# Editing a nanobody against a bacterial DUF1292 domain-containing protein

Target, a bacterial DUF1292 domain-containing protein: MANENKKFVLCIENKDCDDLEIRKVYLVVPDLESEADGYLRIIDESGEDYLYPNSYFIPLQLSDEIKEVLSVSK

Starting nanobody, numbered sequentially along its chain: EVQLVESGGGLVQAGGSLRLSCAASGFLVRYNPMGWYRQAPGKQRVVVASINHYGRTNYPDSVKGRFTISRDNAKNTVYLQMNSLKPEDTAVYYCAKIKQKMTEVDHWGQGTQVTVSS

Computed backbone of the complex, before any changes:
């Protein structure tokens, strides 16, 4: 997948979700159904996806270079 | 504020059936792992059913085939259908919101008593 298609978000809130890390950047998995319900599907370093309220994040506009670095799983 | 309110407990004869309900607020059960736990007097609280955010269910052998966890996303409610009940199923049953990344419980309900008489 081309890196320019990937969407990243910054976690700004973890009230009642202490397994989410504030100031951590997460990769978004597109999920129109969950997004319509106000939930964002994200991937962490384990490669597993999880669902949290979209209000806990702000979108990031990142250069392709930064997206490439964040996408490397090594 | 996360709240979990159990109902449907009571006294039932061995071999009977009972359906527990857990009304959730402050989050959507569709997108959060949920579970049912029970605690008999003097024993540890143990899981008897769980459902993850994909809808995959899990049960210990002691209740497998007899208990079924389900959810009604429109009512934001989780159920435990308990069939073929035995006296050893007597316990306080708790609804739980489980953390996304761990098997740890995030929030507990108040519990509902289930008593199975022989």
């Amino acid at each position: 997948m081309a890196n320019e298609n990937k969407k990243f978000v910054l976690c700004i809130e973890n009230k009642d979700c202490d397994d989410l890390e504030i100031r951590k950047v997460y990769l978004v998995v597109p999920d129109l159904e969950s997004e319509a319900d106000g939930y964002l599907r994200i991937i962490d370093e384990s490669g597993e996806d999880y669902l949290y309220p979209n209000s806990y994040f702000i979108p990031l506009q990142l250069s392709d270079e930064i997206k490439e670095v964040l996408s490397v799983s090594k | 504020e996360v709240q979990l309110v159990e109902s449907g407990g009571g006294l039932v004869q061995a071999g009977g059936s009972l359906r527990l309900s857990c009304a959730a607020s402050g989050f959507l059960v569709r997108y959060n792992p949920m579970g049912w736990y029970r605690q008999a007097p003097g024993k540890q609280r143990v899981v008897v059913a769980s459902i993850n955010h994909y809808g995959r269910t899990n049960y210990p052998d002691s209740v497998k085939g007899r208990f079924t966890i389900s959810r009604d996303n429109a009512k934001n409610t989780v159920y435990l259908q308990m069939n073929s009940l035995k006296p050893e199923d007597t316990a306080v049953y708790y609804c739980a919101k489980i953390k996304q990344k761990m098997t740890e419980v995030d929030h507990w309900g108040q519990g509902t008593q289930v008593t199975v008489s022989s």

All structures and binding effects described here are inferred by computation, not observed in experiments.

## CDR3 and CDR1

Problem: What happens with tyrosine in place of Gln100 and glutamine in place of Lys101, both in the nanobody's CDR3?

Solution: The predicted effect is strongly negative, so the starting design remains the parent, the best design so far. There, Gln100 lies against target Tyr50, Leu51 and Tyr52, Lys101 forms a salt bridge with target Asp44, and both backbones hydrogen-bond to target Asp19. The variant cannot be placed reliably, and neither edit can be blamed alone.

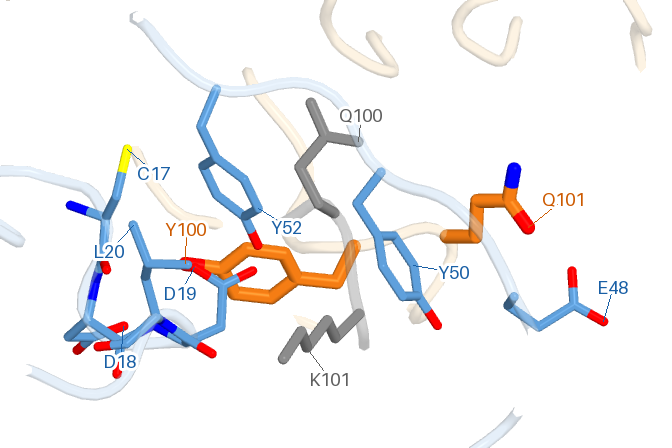
Tyrosine in place of Gln100 and glutamine in place of Lys101 are laid onto the parent's pose, with old side chains gray, new ones orange and target residues, including Asp19, Tyr50 and Tyr52, blue. Here and below, any dashes link polar atoms that lie close in one sampled model; the text follows the consensus of the predictions, so the two can differ.

Problem: How does asparagine in place of Arg30, in CDR1, fare?

Solution: The calculation heavily disfavors it. Arg30 forms salt bridges with Glu33 and Asp37 on a target helix. Short, neutral asparagine probably lacks both the reach and the charge to hold this acidic pair.

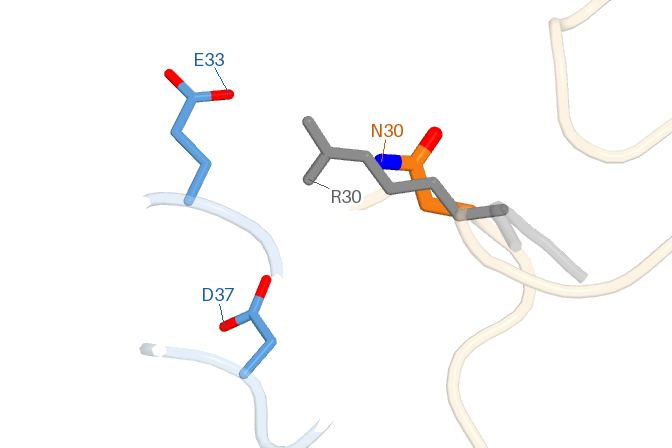
Asparagine in place of Arg30 appears with target Glu33 and Asp37.

## CDR2 and the neighboring CDR1

Problem: What about leucine in place of Asn32 in CDR1, with arginine in place of His53 in CDR2?

Solution: This variant is disfavored. In the parent, Asn32 only grazes target Tyr39, while His53 hydrogen-bonds to the backbone of target Asp49 and rests on Leu51. Long arginine may fit poorly against that strand, but no dependable pose emerges, and leucine could also be responsible.

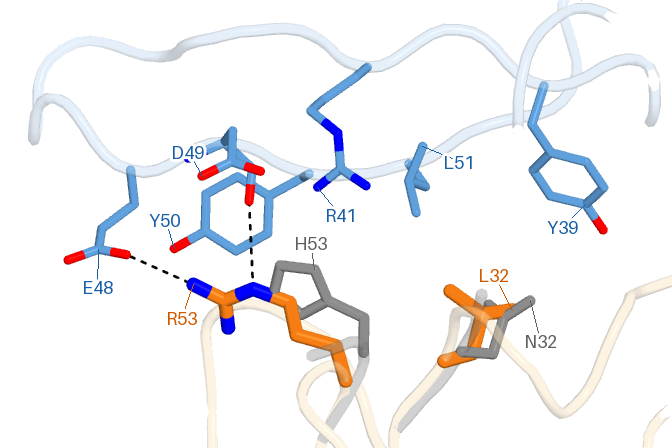
Leucine in place of Asn32 and arginine in place of His53 appear with target Tyr39, Asp49 and Leu51.

Problem: What follows from lysine in place of Arg30 plus asparagine in place of Tyr31?

Solution: A large negative effect is predicted. The parent's Tyr31 nestles among target Ser34, Asp37, Tyr39 and Leu51 and hydrogen-bonds to Asp37. Asparagine offers much less surface, while lysine keeps Arg30's charge without its broad hydrogen-bonding tip. Either loss could matter.

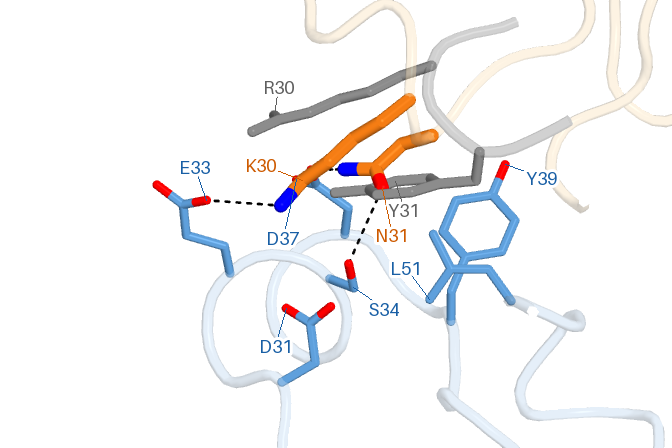
Lysine in place of Arg30 and asparagine in place of Tyr31 appear with target Glu33, Asp37 and Tyr39.

Problem: What does arginine in place of Tyr54 do in CDR2?

Solution: The predicted effect is neutral, and the parent stays. A hydrogen bond to target Asp49 gives way to salt bridges with Glu48 and Asp49. The new charge also approaches target Arg41, and that repulsion may cancel the gain.

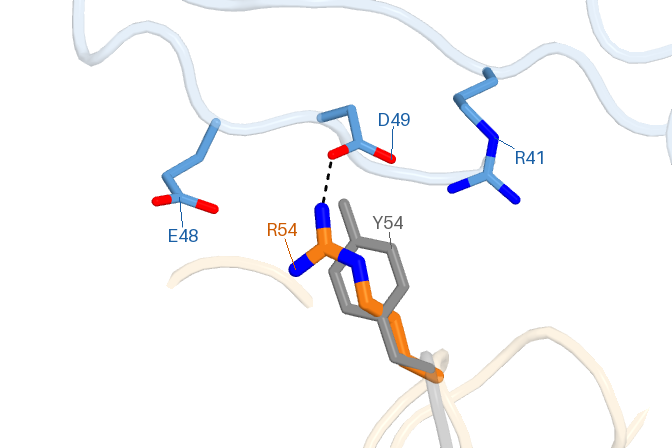
Arginine in place of Tyr54 appears with target Arg41, Glu48 and Asp49.

## The loops facing target Tyr39 and Leu51

Problem: How does CDR1 respond to lysine in place of Leu28?

Solution: The edit is disfavored by the calculation. Leu28 leans on target Tyr39 and hydrogen-bonds to it through the nanobody backbone. A charged side chain probably suits this aromatic neighbor less well, though the variant's placement is uncertain.

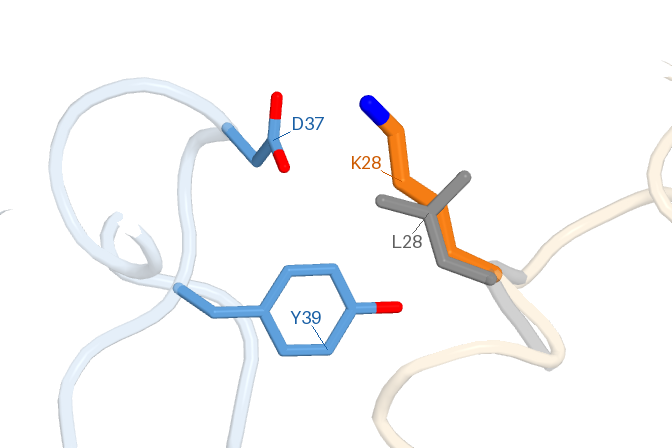
Lysine in place of Leu28 appears with target Asp37 and Tyr39.

Problem: What comes of valine in place of Gln100?

Solution: The predicted effect is negative. Glutamine reaches along the target strand from Tyr50 to Tyr52 and hydrogen-bonds to the Leu51 backbone. Valine's short, nonpolar side chain cannot make such a bond, which may explain the loss.

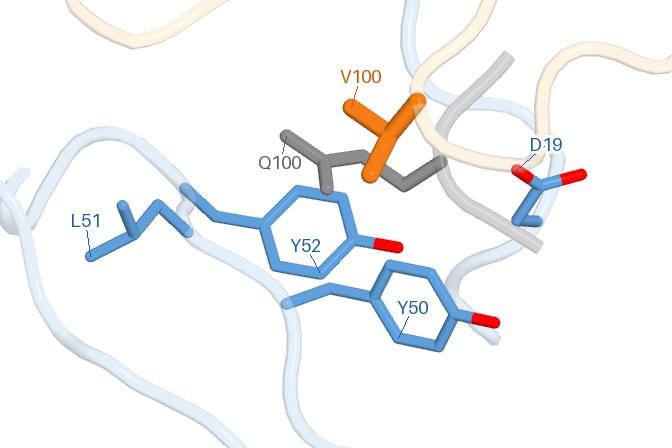
Valine in place of Gln100 appears with target Tyr50, Leu51 and Tyr52.

Problem: What if CDR1 carries tryptophan in place of Phe27 and histidine in place of Tyr31?

Solution: The pair is strongly disfavored. Phe27 hardly reaches target Tyr39, whereas Tyr31 spans helix and strand residues. Histidine's smaller, more polar ring may fill that site poorly, but its effect cannot be separated from tryptophan's.

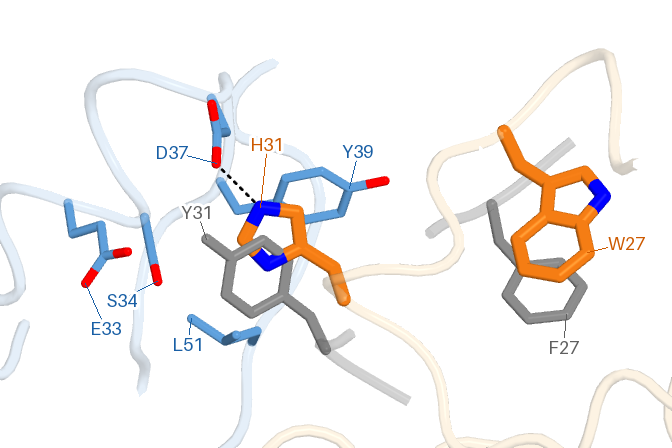
Tryptophan in place of Phe27 and histidine in place of Tyr31 appear with target Asp37, Tyr39 and Leu51.

## CDR3 near target Asp19

Problem: How does arginine in place of Lys101 compare with the parent?

Solution: The prediction is essentially unchanged, so lysine stays. Arginine keeps the contacts with target Asp19, Asp44 and Tyr50 and remains near the like-charged target Lys24. It adds a salt bridge to target Glu45 and hydrogen bonds to Tyr26 and the Asp19 backbone. These bring no clear gain, suggesting that a long, positive side chain already supplies what matters.

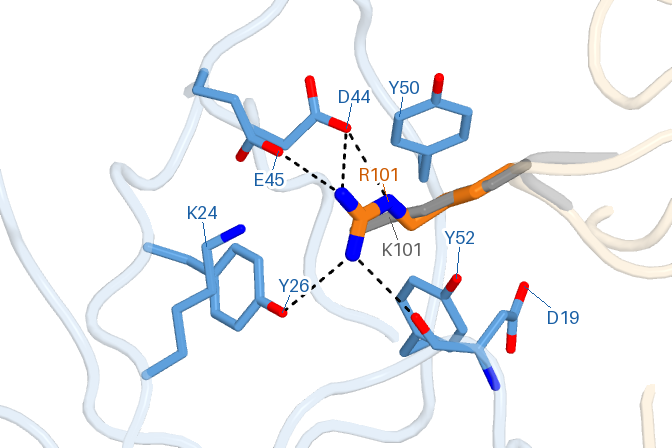
Arginine in place of Lys101 appears with target Asp19, Tyr26, Asp44 and Glu45.

Problem: What is the effect of asparagine in place of Lys99?

Solution: The calculation favors it, and this variant becomes the parent. A salt bridge with target Asp18 is exchanged for close contact with Asp19, and the nanobody's His53 now meets target Tyr50. The shorter side chain may let the loops settle better, though the contacts do not fully explain why giving up a salt bridge pays.

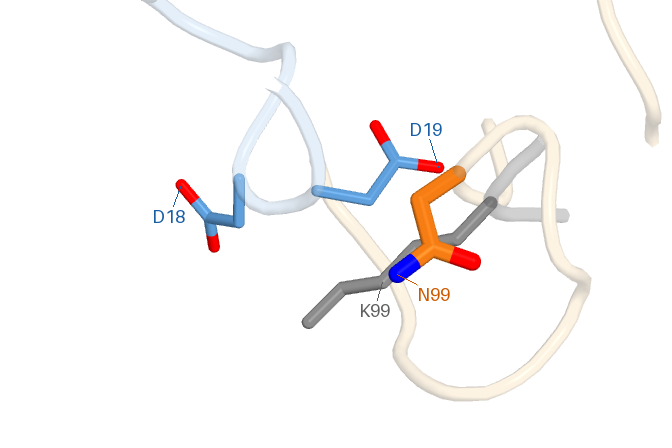
Asparagine in place of Lys99 appears with target Asp18 and Asp19.

## The target's helix and strands

Problem: With Asn99 carried forward, what does glycine in place of Arg30 do?

Solution: Its predicted effect is sharply negative. Glycine leaves nothing to pair with target Glu33 and Asp37. Since asparagine fares similarly, the missing salt bridges are a likelier cause than added flexibility alone.

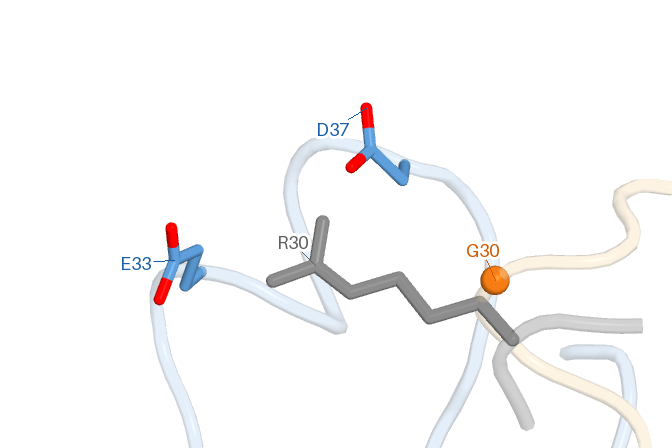
Glycine in place of Arg30 appears with target Glu33 and Asp37.

Problem: How do tryptophan in place of Leu28 and valine in place of Lys101 fare together?

Solution: They are heavily disfavored. In this parent, Leu28 touches target Asp37 and Tyr39, where tryptophan may be too bulky. Valine cannot reproduce Lys101's salt bridge to target Asp44. The share of each edit is unknown.

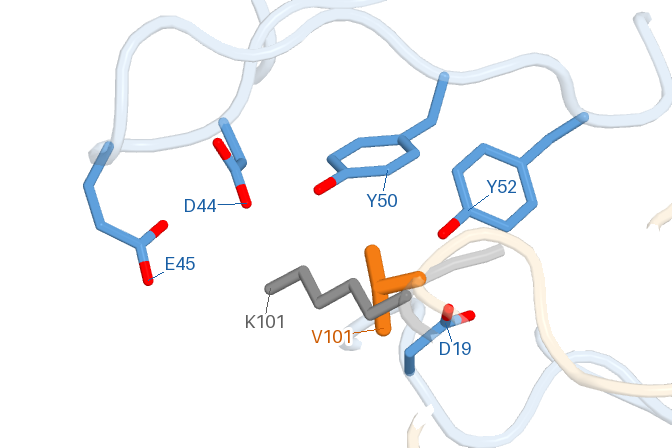
Valine in place of Lys101 is laid onto the parent's pose beside target Asp19, Asp44 and Tyr50.

Problem: What about tryptophan in place of Phe27 with phenylalanine in place of Tyr31?

Solution: The predicted effect is negative. Trp27 gains contact with target Asp16, Cys17, Pro53 and Tyr56. Phe31 keeps tyrosine's packing but loses the hydrogen bond to target Asp37, and the nanobody's Leu28 also parts from Asp37. The missing hydroxyl or a loop shifted by tryptophan could outweigh the added surface.

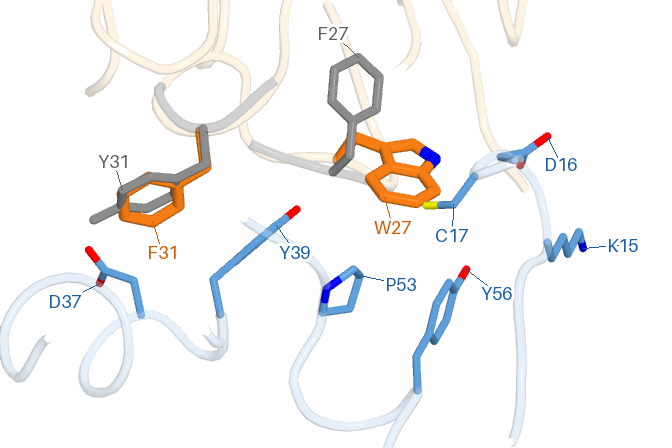
Tryptophan in place of Phe27 and phenylalanine in place of Tyr31 appear with target Asp16, Asp37, Tyr39 and Tyr56.

Problem: What happens with glycine in place of Gln100?

Solution: The calculation strongly disfavors this variant. No side chain remains to cover target Tyr50, Leu51 and Tyr52, and CDR3 may loosen. The milder loss with valine, on the earlier parent, suggests that some bulk helps here.

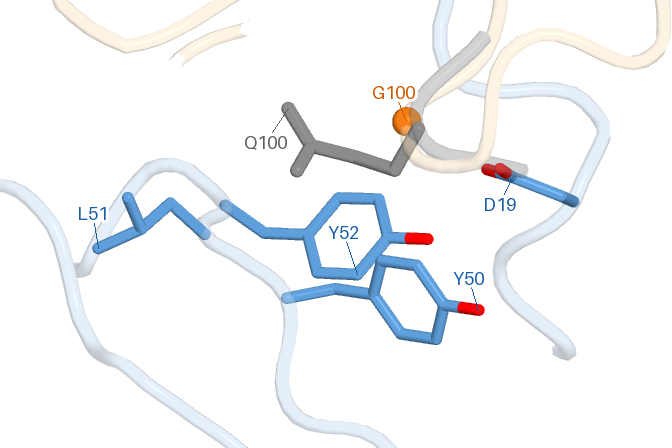
Glycine in place of Gln100 is laid onto the parent's pose beside target Tyr50, Leu51 and Tyr52.

Problem: What does threonine in place of Tyr31 do?

Solution: A large negative effect is predicted, this time attributable to position 31 alone. Threonine has a hydroxyl but is probably too short to reach target Asp37 while filling the space by Tyr39 and Leu51.

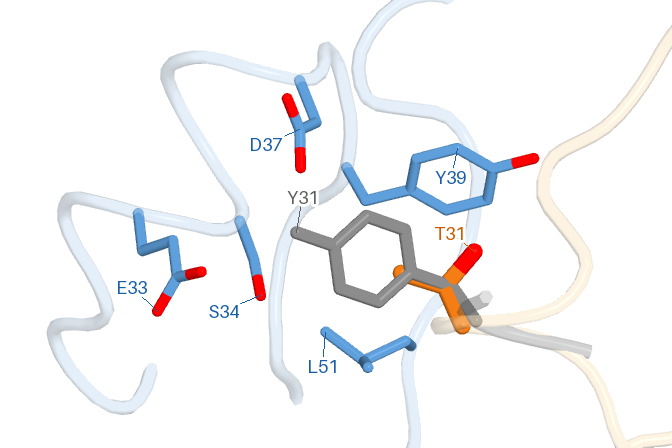
Threonine in place of Tyr31 appears with target Ser34, Asp37, Tyr39 and Leu51.

Problem: And leucine in place of Tyr31?

Solution: It too is strongly disfavored, and no trustworthy complex emerges. Leucine offers hydrophobic bulk, but neither a flat ring for target Tyr39 and Leu51 nor a hydroxyl for Asp37. Hydrophobicity alone seems insufficient.

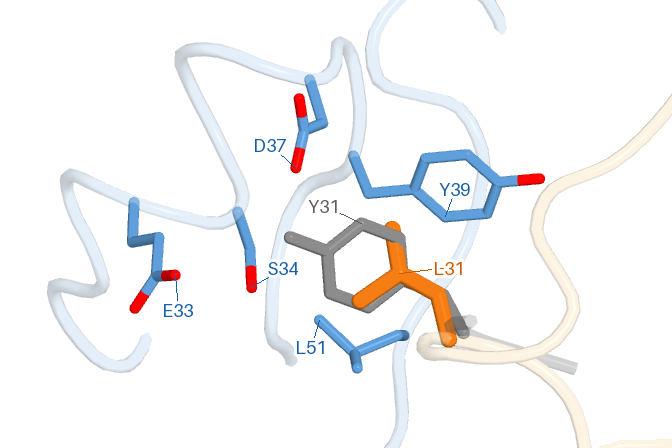
Leucine in place of Tyr31 appears with target Ser34, Asp37, Tyr39 and Leu51.

Problem: How does tyrosine in place of Lys101 fare?

Solution: The predicted effect is strongly negative. Lysine runs past target Asp19 and Tyr50 to pair with Asp44. A rigid, neutral ring cannot form that salt bridge, and the tolerance for arginine suggests that charge and flexible reach are what count.

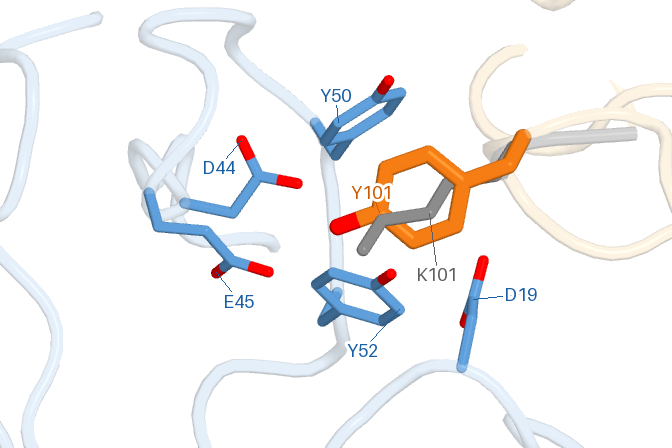
Tyrosine in place of Lys101 is laid onto the parent's pose beside target Asp19, Asp44 and Tyr50.

## CDR3 near target Asp16 and Asp18

Problem: What follows from serine in place of Glu104 and alanine in place of Asp106?

Solution: The predicted effect is positive, and both edits are kept. Glu104 only brushes target Asp18, whereas Ser104 hydrogen-bonds to it. Ala106 still rests on target Asp16 but no longer puts a negative charge near Asp18. Less repulsion from this acidic loop is a plausible reason, though neither edit is tested alone.

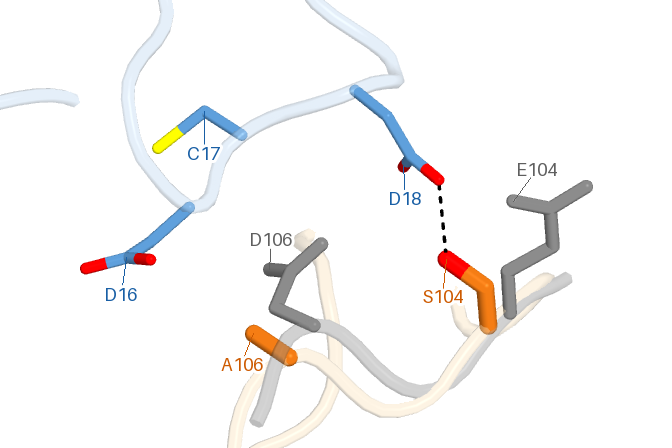
Serine in place of Glu104 and alanine in place of Asp106 appear with target Asp16, Cys17 and Asp18.

## The whole interface

The best design carries asparagine in place of Lys99, serine in place of Glu104 and alanine in place of Asp106. The calculation strongly favors it over the start and models its interface with moderate confidence.

Its sequence: EVQLVESGGGLVQAGGSLRLSCAASGFLVRYNPMGWYRQAPGKQRVVVASINHYGRTNYPDSVKGRFTISRDNAKNTVYLQMNSLKPEDTAVYYCAKINQKMTSVAHWGQGTQVTVSS

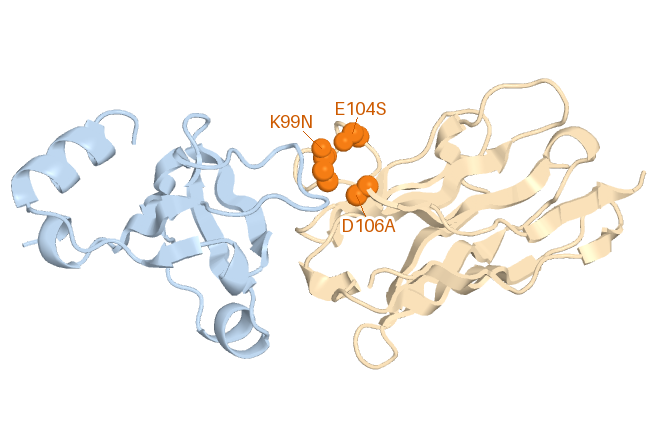
The final complex shows the target in pale blue and the nanobody in pale orange, with side chains that differ from the start as orange spheres.

Against this acidic site, the predictions favor positive charge at particular nanobody positions: arginine at 30 for target Glu33 and Asp37, and lysine or arginine at 101 for target Asp44. They favor tyrosine at 31 and glutamine at 100, each combining packing with a hydrogen bond, and leucine at 28 against target Tyr39. Position 54 accepts tyrosine or arginine.

Facing the target loop of Asp16, Asp18 and Asp19, they prefer small, neutral residues: asparagine at 99, and serine at 104 together with alanine at 106. They argue against keeping both acids near that loop, shortening the side chains at 30, 31 or 100, or making 101 neutral, and against assuming that every extra salt bridge helps.